Scientist: The surface our nanobody covers is a mostly helical face of SigV, a bacterial RNA polymerase sigma factor, where hydrophobic side chains lie among polar and charged ones.

The target sequence is MALRCRLGEPAAFAELVARMERPLLYFARSIVRDDDAAMDVLQAVWMTAFRGLRRLEEPSALRTWLYRVTRGHAVGHVRRDVARASAERSLAEDAEEASPPEDDGRFDAEDAAAVHRALDALDVRHREVLVLHFLEDMPVADVAAVVGCPPGTVKSRIFHAKRALKEALRRQGHGT

The starting nanobody is EVQLVESGGGLVQAGGSLRLSCVASGIRIRRRMLAWYRQPPGNERDWVATILSSLTDYADSVKGRFTVSRDNAKNTLYLQMNSLEPEDTATYYCWDFYSAIWGQGTLVTVSS

Numbering runs sequentially along each chain, with no antibody scheme. How is a mutant judged?

Colleague: Against the reference, meaning the best design so far, on which it is built. All structures and changes in binding here come from computation, not measurement.

Scientist: Then what does Leu52→Phe/Asp57→Tyr, in CDR2, do to the starting design?

Colleague: It is predicted to weaken binding. The loop gains two aromatic rings and loses a negative charge, but neither design can be placed reliably on SigV, so contacts offer no explanation.

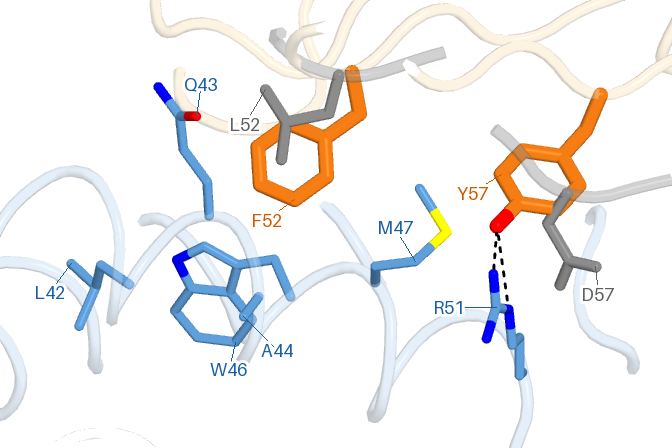
Leu52→Phe/Asp57→Tyr near target Gln43, Met47 and Arg51, with old side chains gray, new ones orange and target residues blue. The close-ups each come from a single predicted structure, whose polar contacts are dashed; only those that persist from model to model count as bonds in the text.

Scientist: And Ile51→Thr/Ser53→Glu, in the same loop?

Colleague: That mutant ranks worse, so the start remains the reference. One side chain becomes polar and the other acidic, but where they would meet the target is still uncertain.

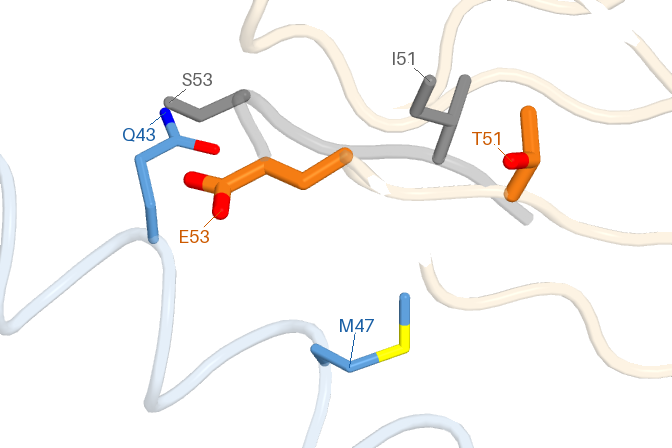
Ile51→Thr/Ser53→Glu with target Gln43 and Met47.

Scientist: What about Met33→Tyr/Phe97→Tyr, in CDR1 and CDR3?

Colleague: Predicted binding is reduced. A flexible side chain becomes a rigid ring, and an existing ring gains a hydroxyl. Without a dependable model of the complex, the cause stays open.

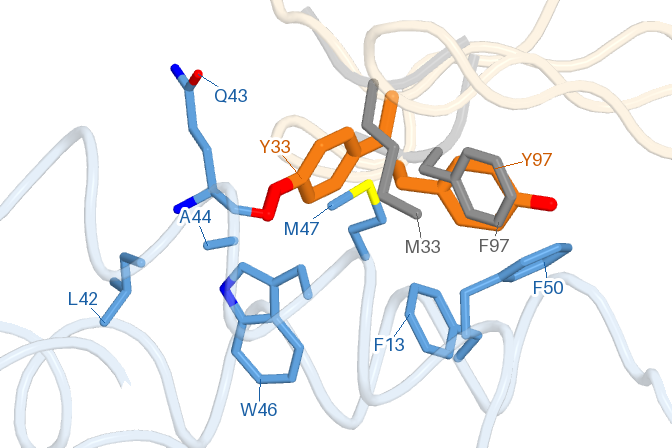
Met33→Tyr/Phe97→Tyr near target Phe13, Trp46 and Phe50.

Scientist: How does Ser53→Gly/Tyr98→Ser, in CDR2 and CDR3, fare?

Colleague: It is predicted to bind far more tightly and becomes the reference. The nanobody now has a credible placement, although its Gly53 only grazes target Gln43 and its Ser98 makes no consistent contact. Smaller side chains may help the loops settle, but these sparse contacts don't explain so large a gain, and neither edit can be credited alone.

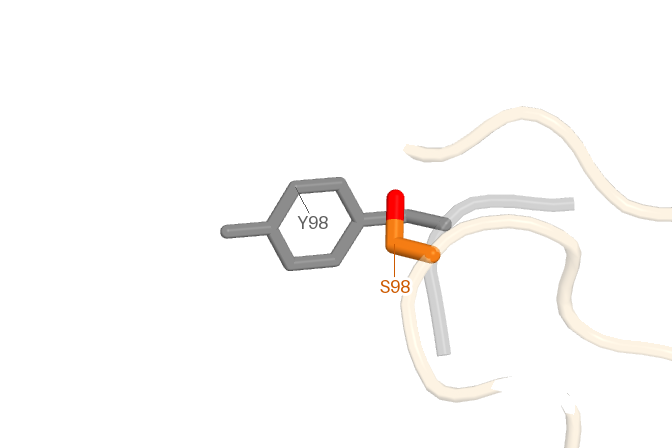
Tyr98→Ser, with no target residue close enough to draw.

Scientist: What follows from Gly53→Arg/Asp57→Gly?

Colleague: A large predicted loss. In the reference, binder Asp57 rests against target Arg51 and forms a salt bridge with it. Glycine cannot do that, and the mutant has no clear placement. The lost charge pair is a plausible cause, though a bulky arginine near target Gln43 could contribute.

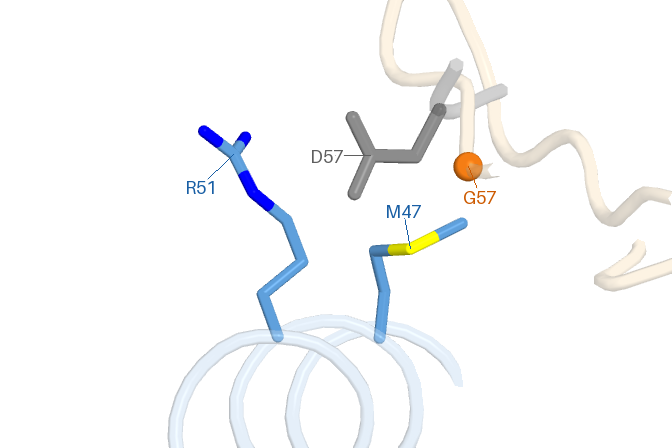
Asp57→Gly beside target Met47 and Arg51.

Scientist: And from Leu52→Asp/Gly53→Pro?

Colleague: This mutant is predicted to bind far more weakly, and its position on SigV becomes uncertain. Binder Leu52 lies against target Gln43 and Met47 in the reference, so aspartate may put a charge where nonpolar packing fits better. Proline also restricts a backbone that glycine leaves flexible. Neither edit is kept.

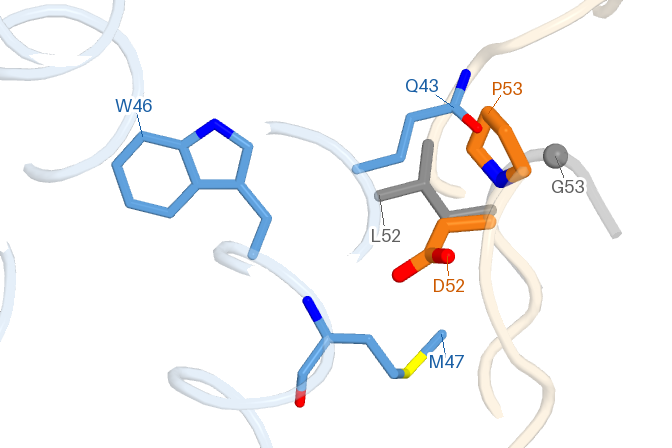
Leu52→Asp/Gly53→Pro, overlaid on the reference's pose, near target Gln43, Trp46 and Met47.

Scientist: What happens with Leu52→Ala/Trp95→Leu, in CDR2 and CDR3?

Colleague: Predicted binding is improved, and both edits enter the reference. Binder Ala52 keeps leucine's contacts with target Gln43 and Met47. Binder Leu95 only brushes target Pro10, whereas tryptophan covers Pro10 and Ala11. Elsewhere, binder Arg31 now meets target Met39. Less bulk may let the nanobody sit a little differently, but the two edits' effects can't be separated.

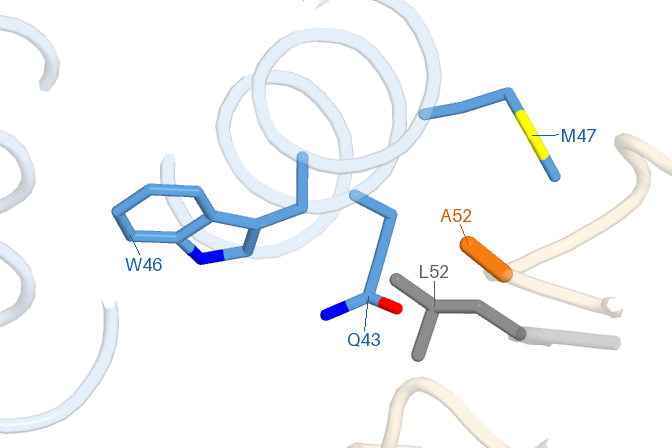
Leu52→Ala with target Gln43, Trp46 and Met47.

Scientist: Where does Arg32→Tyr/Asp57→Lys, in CDR1 and CDR2, land?

Colleague: It ranks far worse, with no trustworthy placement. In the reference, binder Arg32 hardly reaches target Gln43, while binder Asp57 lies against target Met47 and pairs with Arg51. Lysine would face that arginine with a like charge, which makes it the likelier culprit.

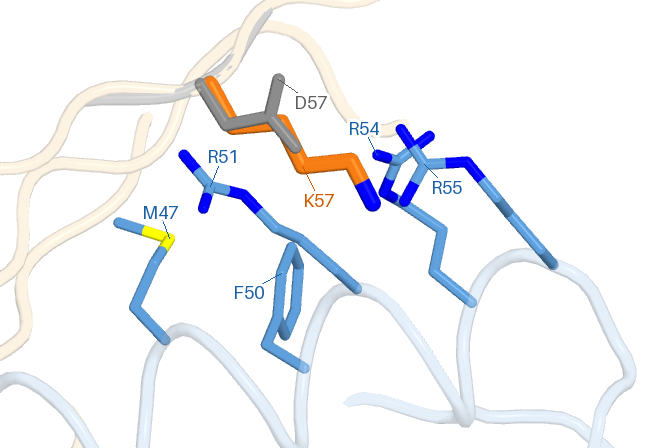
Asp57→Lys, overlaid on the reference's pose, near target Met47, Arg51, Arg54 and Arg55.

Scientist: How about Gly53→Glu/Ala100→Asn, in CDR2 and CDR3?

Colleague: Predicted binding is essentially unchanged, so the reference stays. Binder Gly53 has a backbone hydrogen bond to target Gln43; glutamate instead leans on Gln43 and approaches the like-charged target Asp40. Binder Asn100 meets target Ala14 more fully than alanine does. Small gains and costs may cancel.

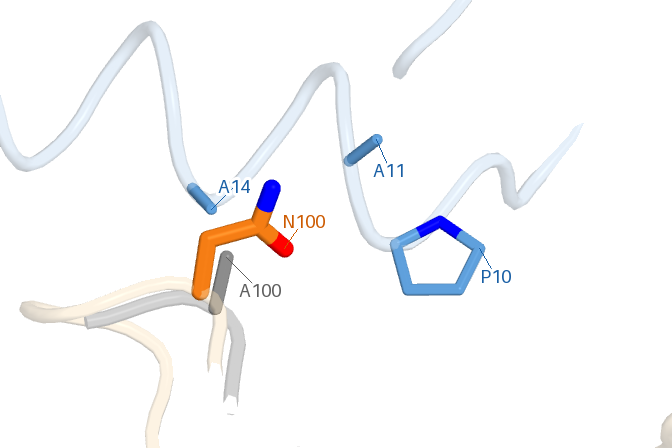
Ala100→Asn near target Pro10, Ala11 and Ala14.

Scientist: What is the effect of Met33→Gln/Thr56→Ile, in CDR1 and CDR2?

Colleague: It is predicted to weaken binding greatly, leaving the complex poorly defined. Binder Met33 nestles against target Phe13, Trp46 and Phe50, an aromatic cluster that probably suits a polar amide much less. Binder Thr56 has a hydrogen bond to target Arg51, but through the backbone, which isoleucine could in principle preserve. That points toward the glutamine without isolating it.

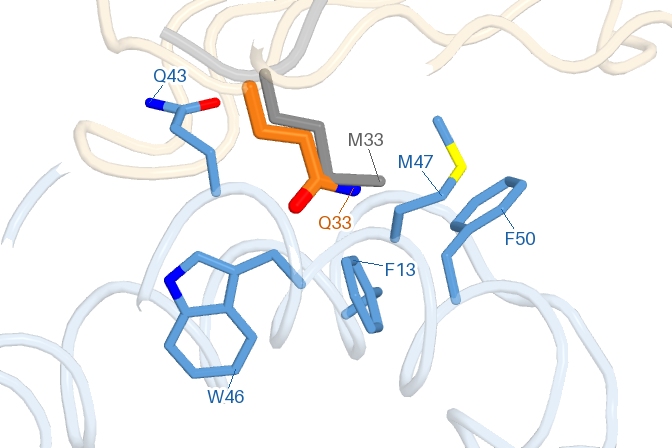
Met33→Gln with target Phe13, Trp46 and Phe50.

Scientist: And Gly53→Ala/Asp57→Phe?

Colleague: Predicted binding is sharply reduced, and again no placement is reliable. Phenylalanine cannot replace the salt bridge from binder Asp57 to target Arg51, and alanine might disturb the backbone bond to target Gln43. Every replacement of that aspartate so far accompanies a loss, which suggests its charge matters.

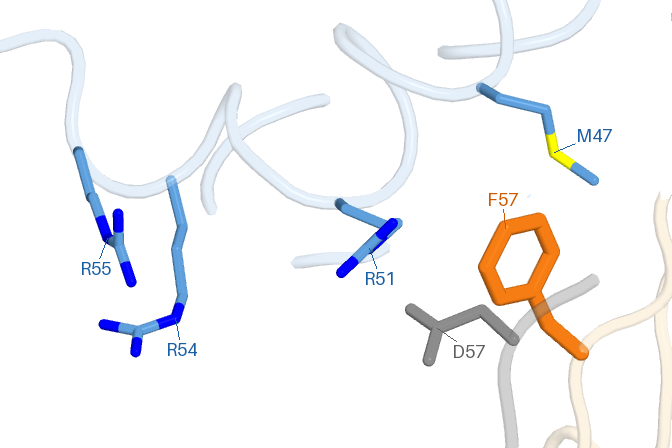
Asp57→Phe beside target Met47, Arg51, Arg54 and Arg55.

Scientist: What does Leu55→Asp/Thr56→Ser do in CDR2?

Colleague: It ranks about level with the reference and isn't carried forward. Binder Leu55 touches target Ala44 and Met47; aspartate gives up Ala44, keeps Met47 and adds a salt bridge to target Arg51. Binder Ser56 retains the backbone bond to that arginine. Trading some packing for a charge pair seems to come out even.

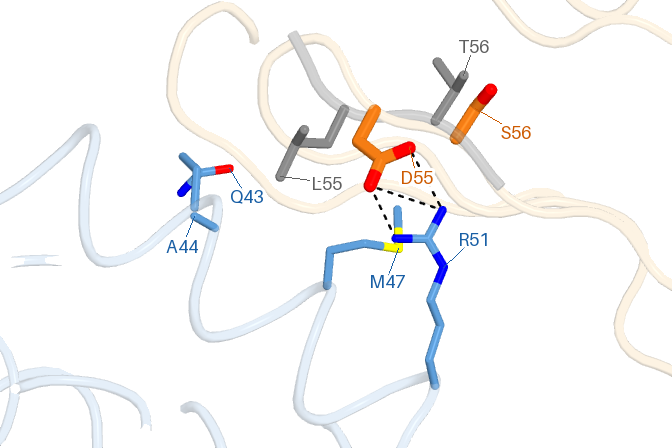
Leu55→Asp/Thr56→Ser near target Ala44, Met47 and Arg51.

Scientist: How does Arg31→Gly/Thr50→Gln, in CDR1 and CDR2, compare?

Colleague: It is predicted to bind much more weakly. Binder Gly31 loses arginine's contact with target Met39 and only skims Gln43, while binder Gln50 meets target Met47 and Phe50 just as threonine does. The backbone bond to target Arg51 passes from binder Thr56 to Tyr58, and binder Trp47 gains contact with that arginine. The lost CDR1 packing or this rearrangement could be responsible.

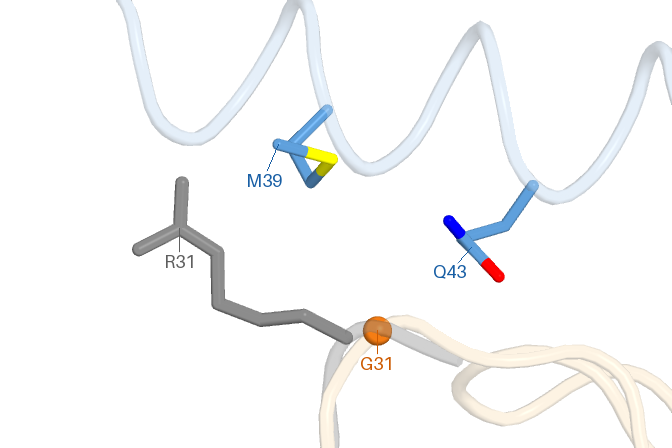
Arg31→Gly with target Met39 and Gln43.

Scientist: What about Gly53→Ser/Ser98→Tyr, which restores two starting residues?

Colleague: Predicted binding is about the same, and the reference stands. Binder Ser53 keeps the backbone bond to target Gln43 and adds packing there. Binder Tyr98 rests on target Val17 and hydrogen-bonds to Gln43, where serine scarcely reaches target Val17 and Glu21. The opposite pair gives a large predicted gain in the starting design, so its effect appears to depend on binder positions 52 and 95, which now differ.

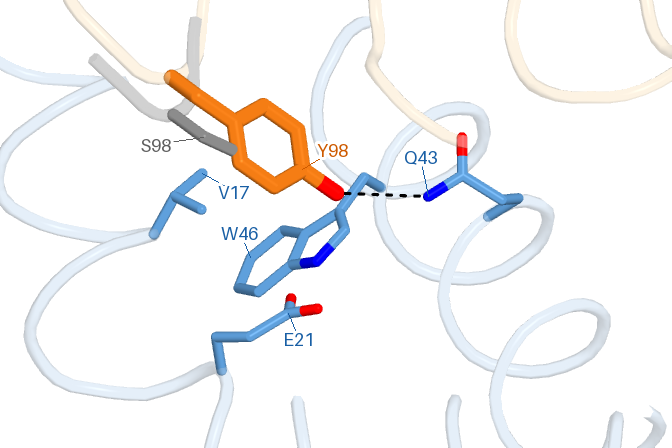
Ser98→Tyr near target Val17, Glu21 and Gln43.

Scientist: And Arg31→Trp/Phe97→Ile?

Colleague: There is no clear predicted gain or loss, so neither edit is adopted. Binder Trp31 spreads across target Asp36, Met39 and Asp40, where arginine contacts only Met39. Binder Ile97 keeps phenylalanine's contacts with target Phe13 and Phe50 but loses Pro10. Broader packing in one loop may offset narrower packing in the other.

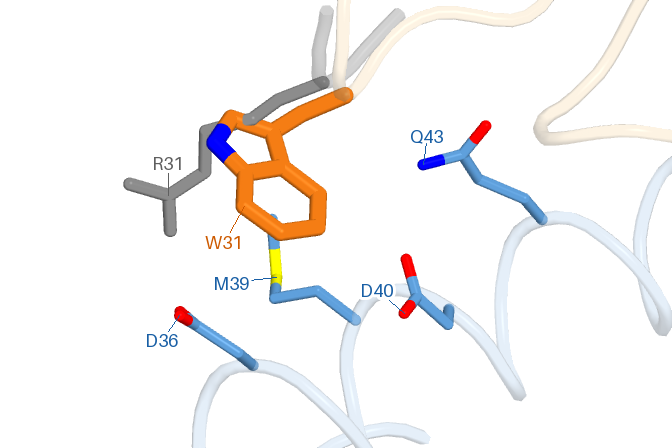
Arg31→Trp with target Asp36, Met39 and Asp40.

Scientist: What comes of Asp57→Glu/Ala100→Lys?

Colleague: Predicted binding holds steady, and the reference is retained. Like aspartate, binder Glu57 lies against target Met47 and Arg51 and keeps the salt bridge, supporting the idea that charge matters more than length here. Binder Lys100 reaches target Ala14 and Glu15, beyond alanine's light touch on Ala14, with no evident benefit.

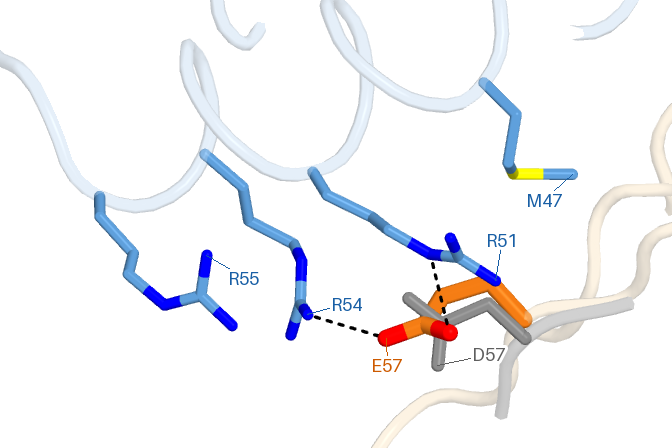
Asp57→Glu beside target Met47, Arg51 and Arg54.

Scientist: How does Arg31→Tyr/Leu95→Trp fare?

Colleague: It is predicted to strengthen binding and becomes the reference. Binder Tyr31 keeps the contact with target Met39, adding a hydrogen bond to target Asp36 and a backbone one to Gln43. Binder Trp95 again covers target Pro10 and Ala11, where leucine only brushes Pro10. Both may help: one ring combines packing with a polar tip, and the other offers a broad nonpolar face.

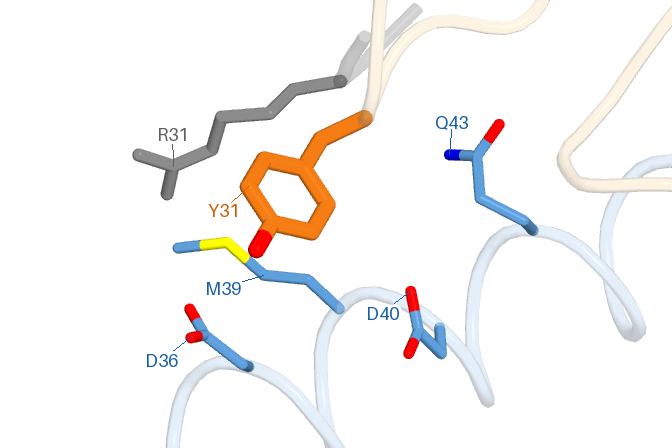
Arg31→Tyr near target Asp36, Met39 and Gln43.

Scientist: Which design is best overall?

Colleague: That one, which ranks far better than the start and has a confidently modelled interface. It carries Arg31→Tyr/Leu52→Ala/Ser53→Gly/Tyr98→Ser, with the original Trp95 restored.

Its sequence is EVQLVESGGGLVQAGGSLRLSCVASGIRIRYRMLAWYRQPPGNERDWVATIAGSLTDYADSVKGRFTVSRDNAKNTLYLQMNSLEPEDTATYYCWDFSSAIWGQGTLVTVSS

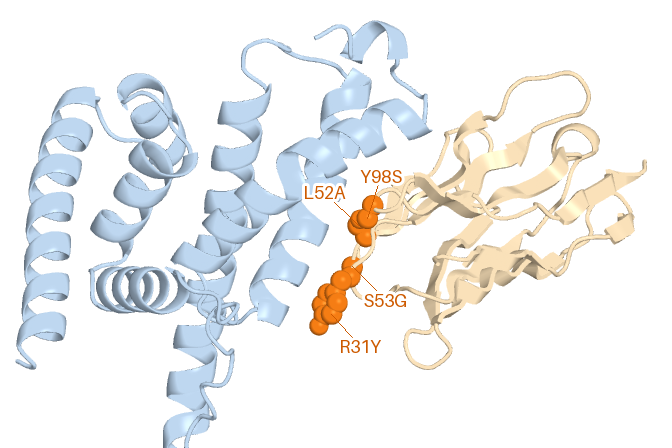
The whole final complex, with the target pale blue, the binder pale orange and side chains that differ from the start as orange spheres.

Scientist: So what does this target want from a binder?

Colleague: The predictions favor a nonpolar center. Binder Met33 and Phe97 together cover target Phe13, Trp46 and Phe50, while binder Thr50, Ala52 and Leu55 surround target Met47. Binder Trp95 joins framework residues Tyr37 and Trp102 around target Pro10, and framework Trp47 lies against target Phe50 and Arg54.

Around that center, they favor matched polar groups. Binder position 57 suits an acid, aspartate or glutamate, and the final Asp57 pairs with target Arg51 and Arg54, next to the backbone bond from binder Thr56 to Arg51. Binder position 31 suits a large side chain that reaches target Met39, with tyrosine also bonding to target Asp36. Binder positions 53, 55, 98 and 100 tolerate some variety once the interface is established.

The predictions argue against removing or reversing the binder's charge at 57, or placing glutamine at 33, aspartate at 52 with proline at 53, or glycine at 31 with glutamine at 50. Because the edits come in pairs, each preference at a single position remains an inference.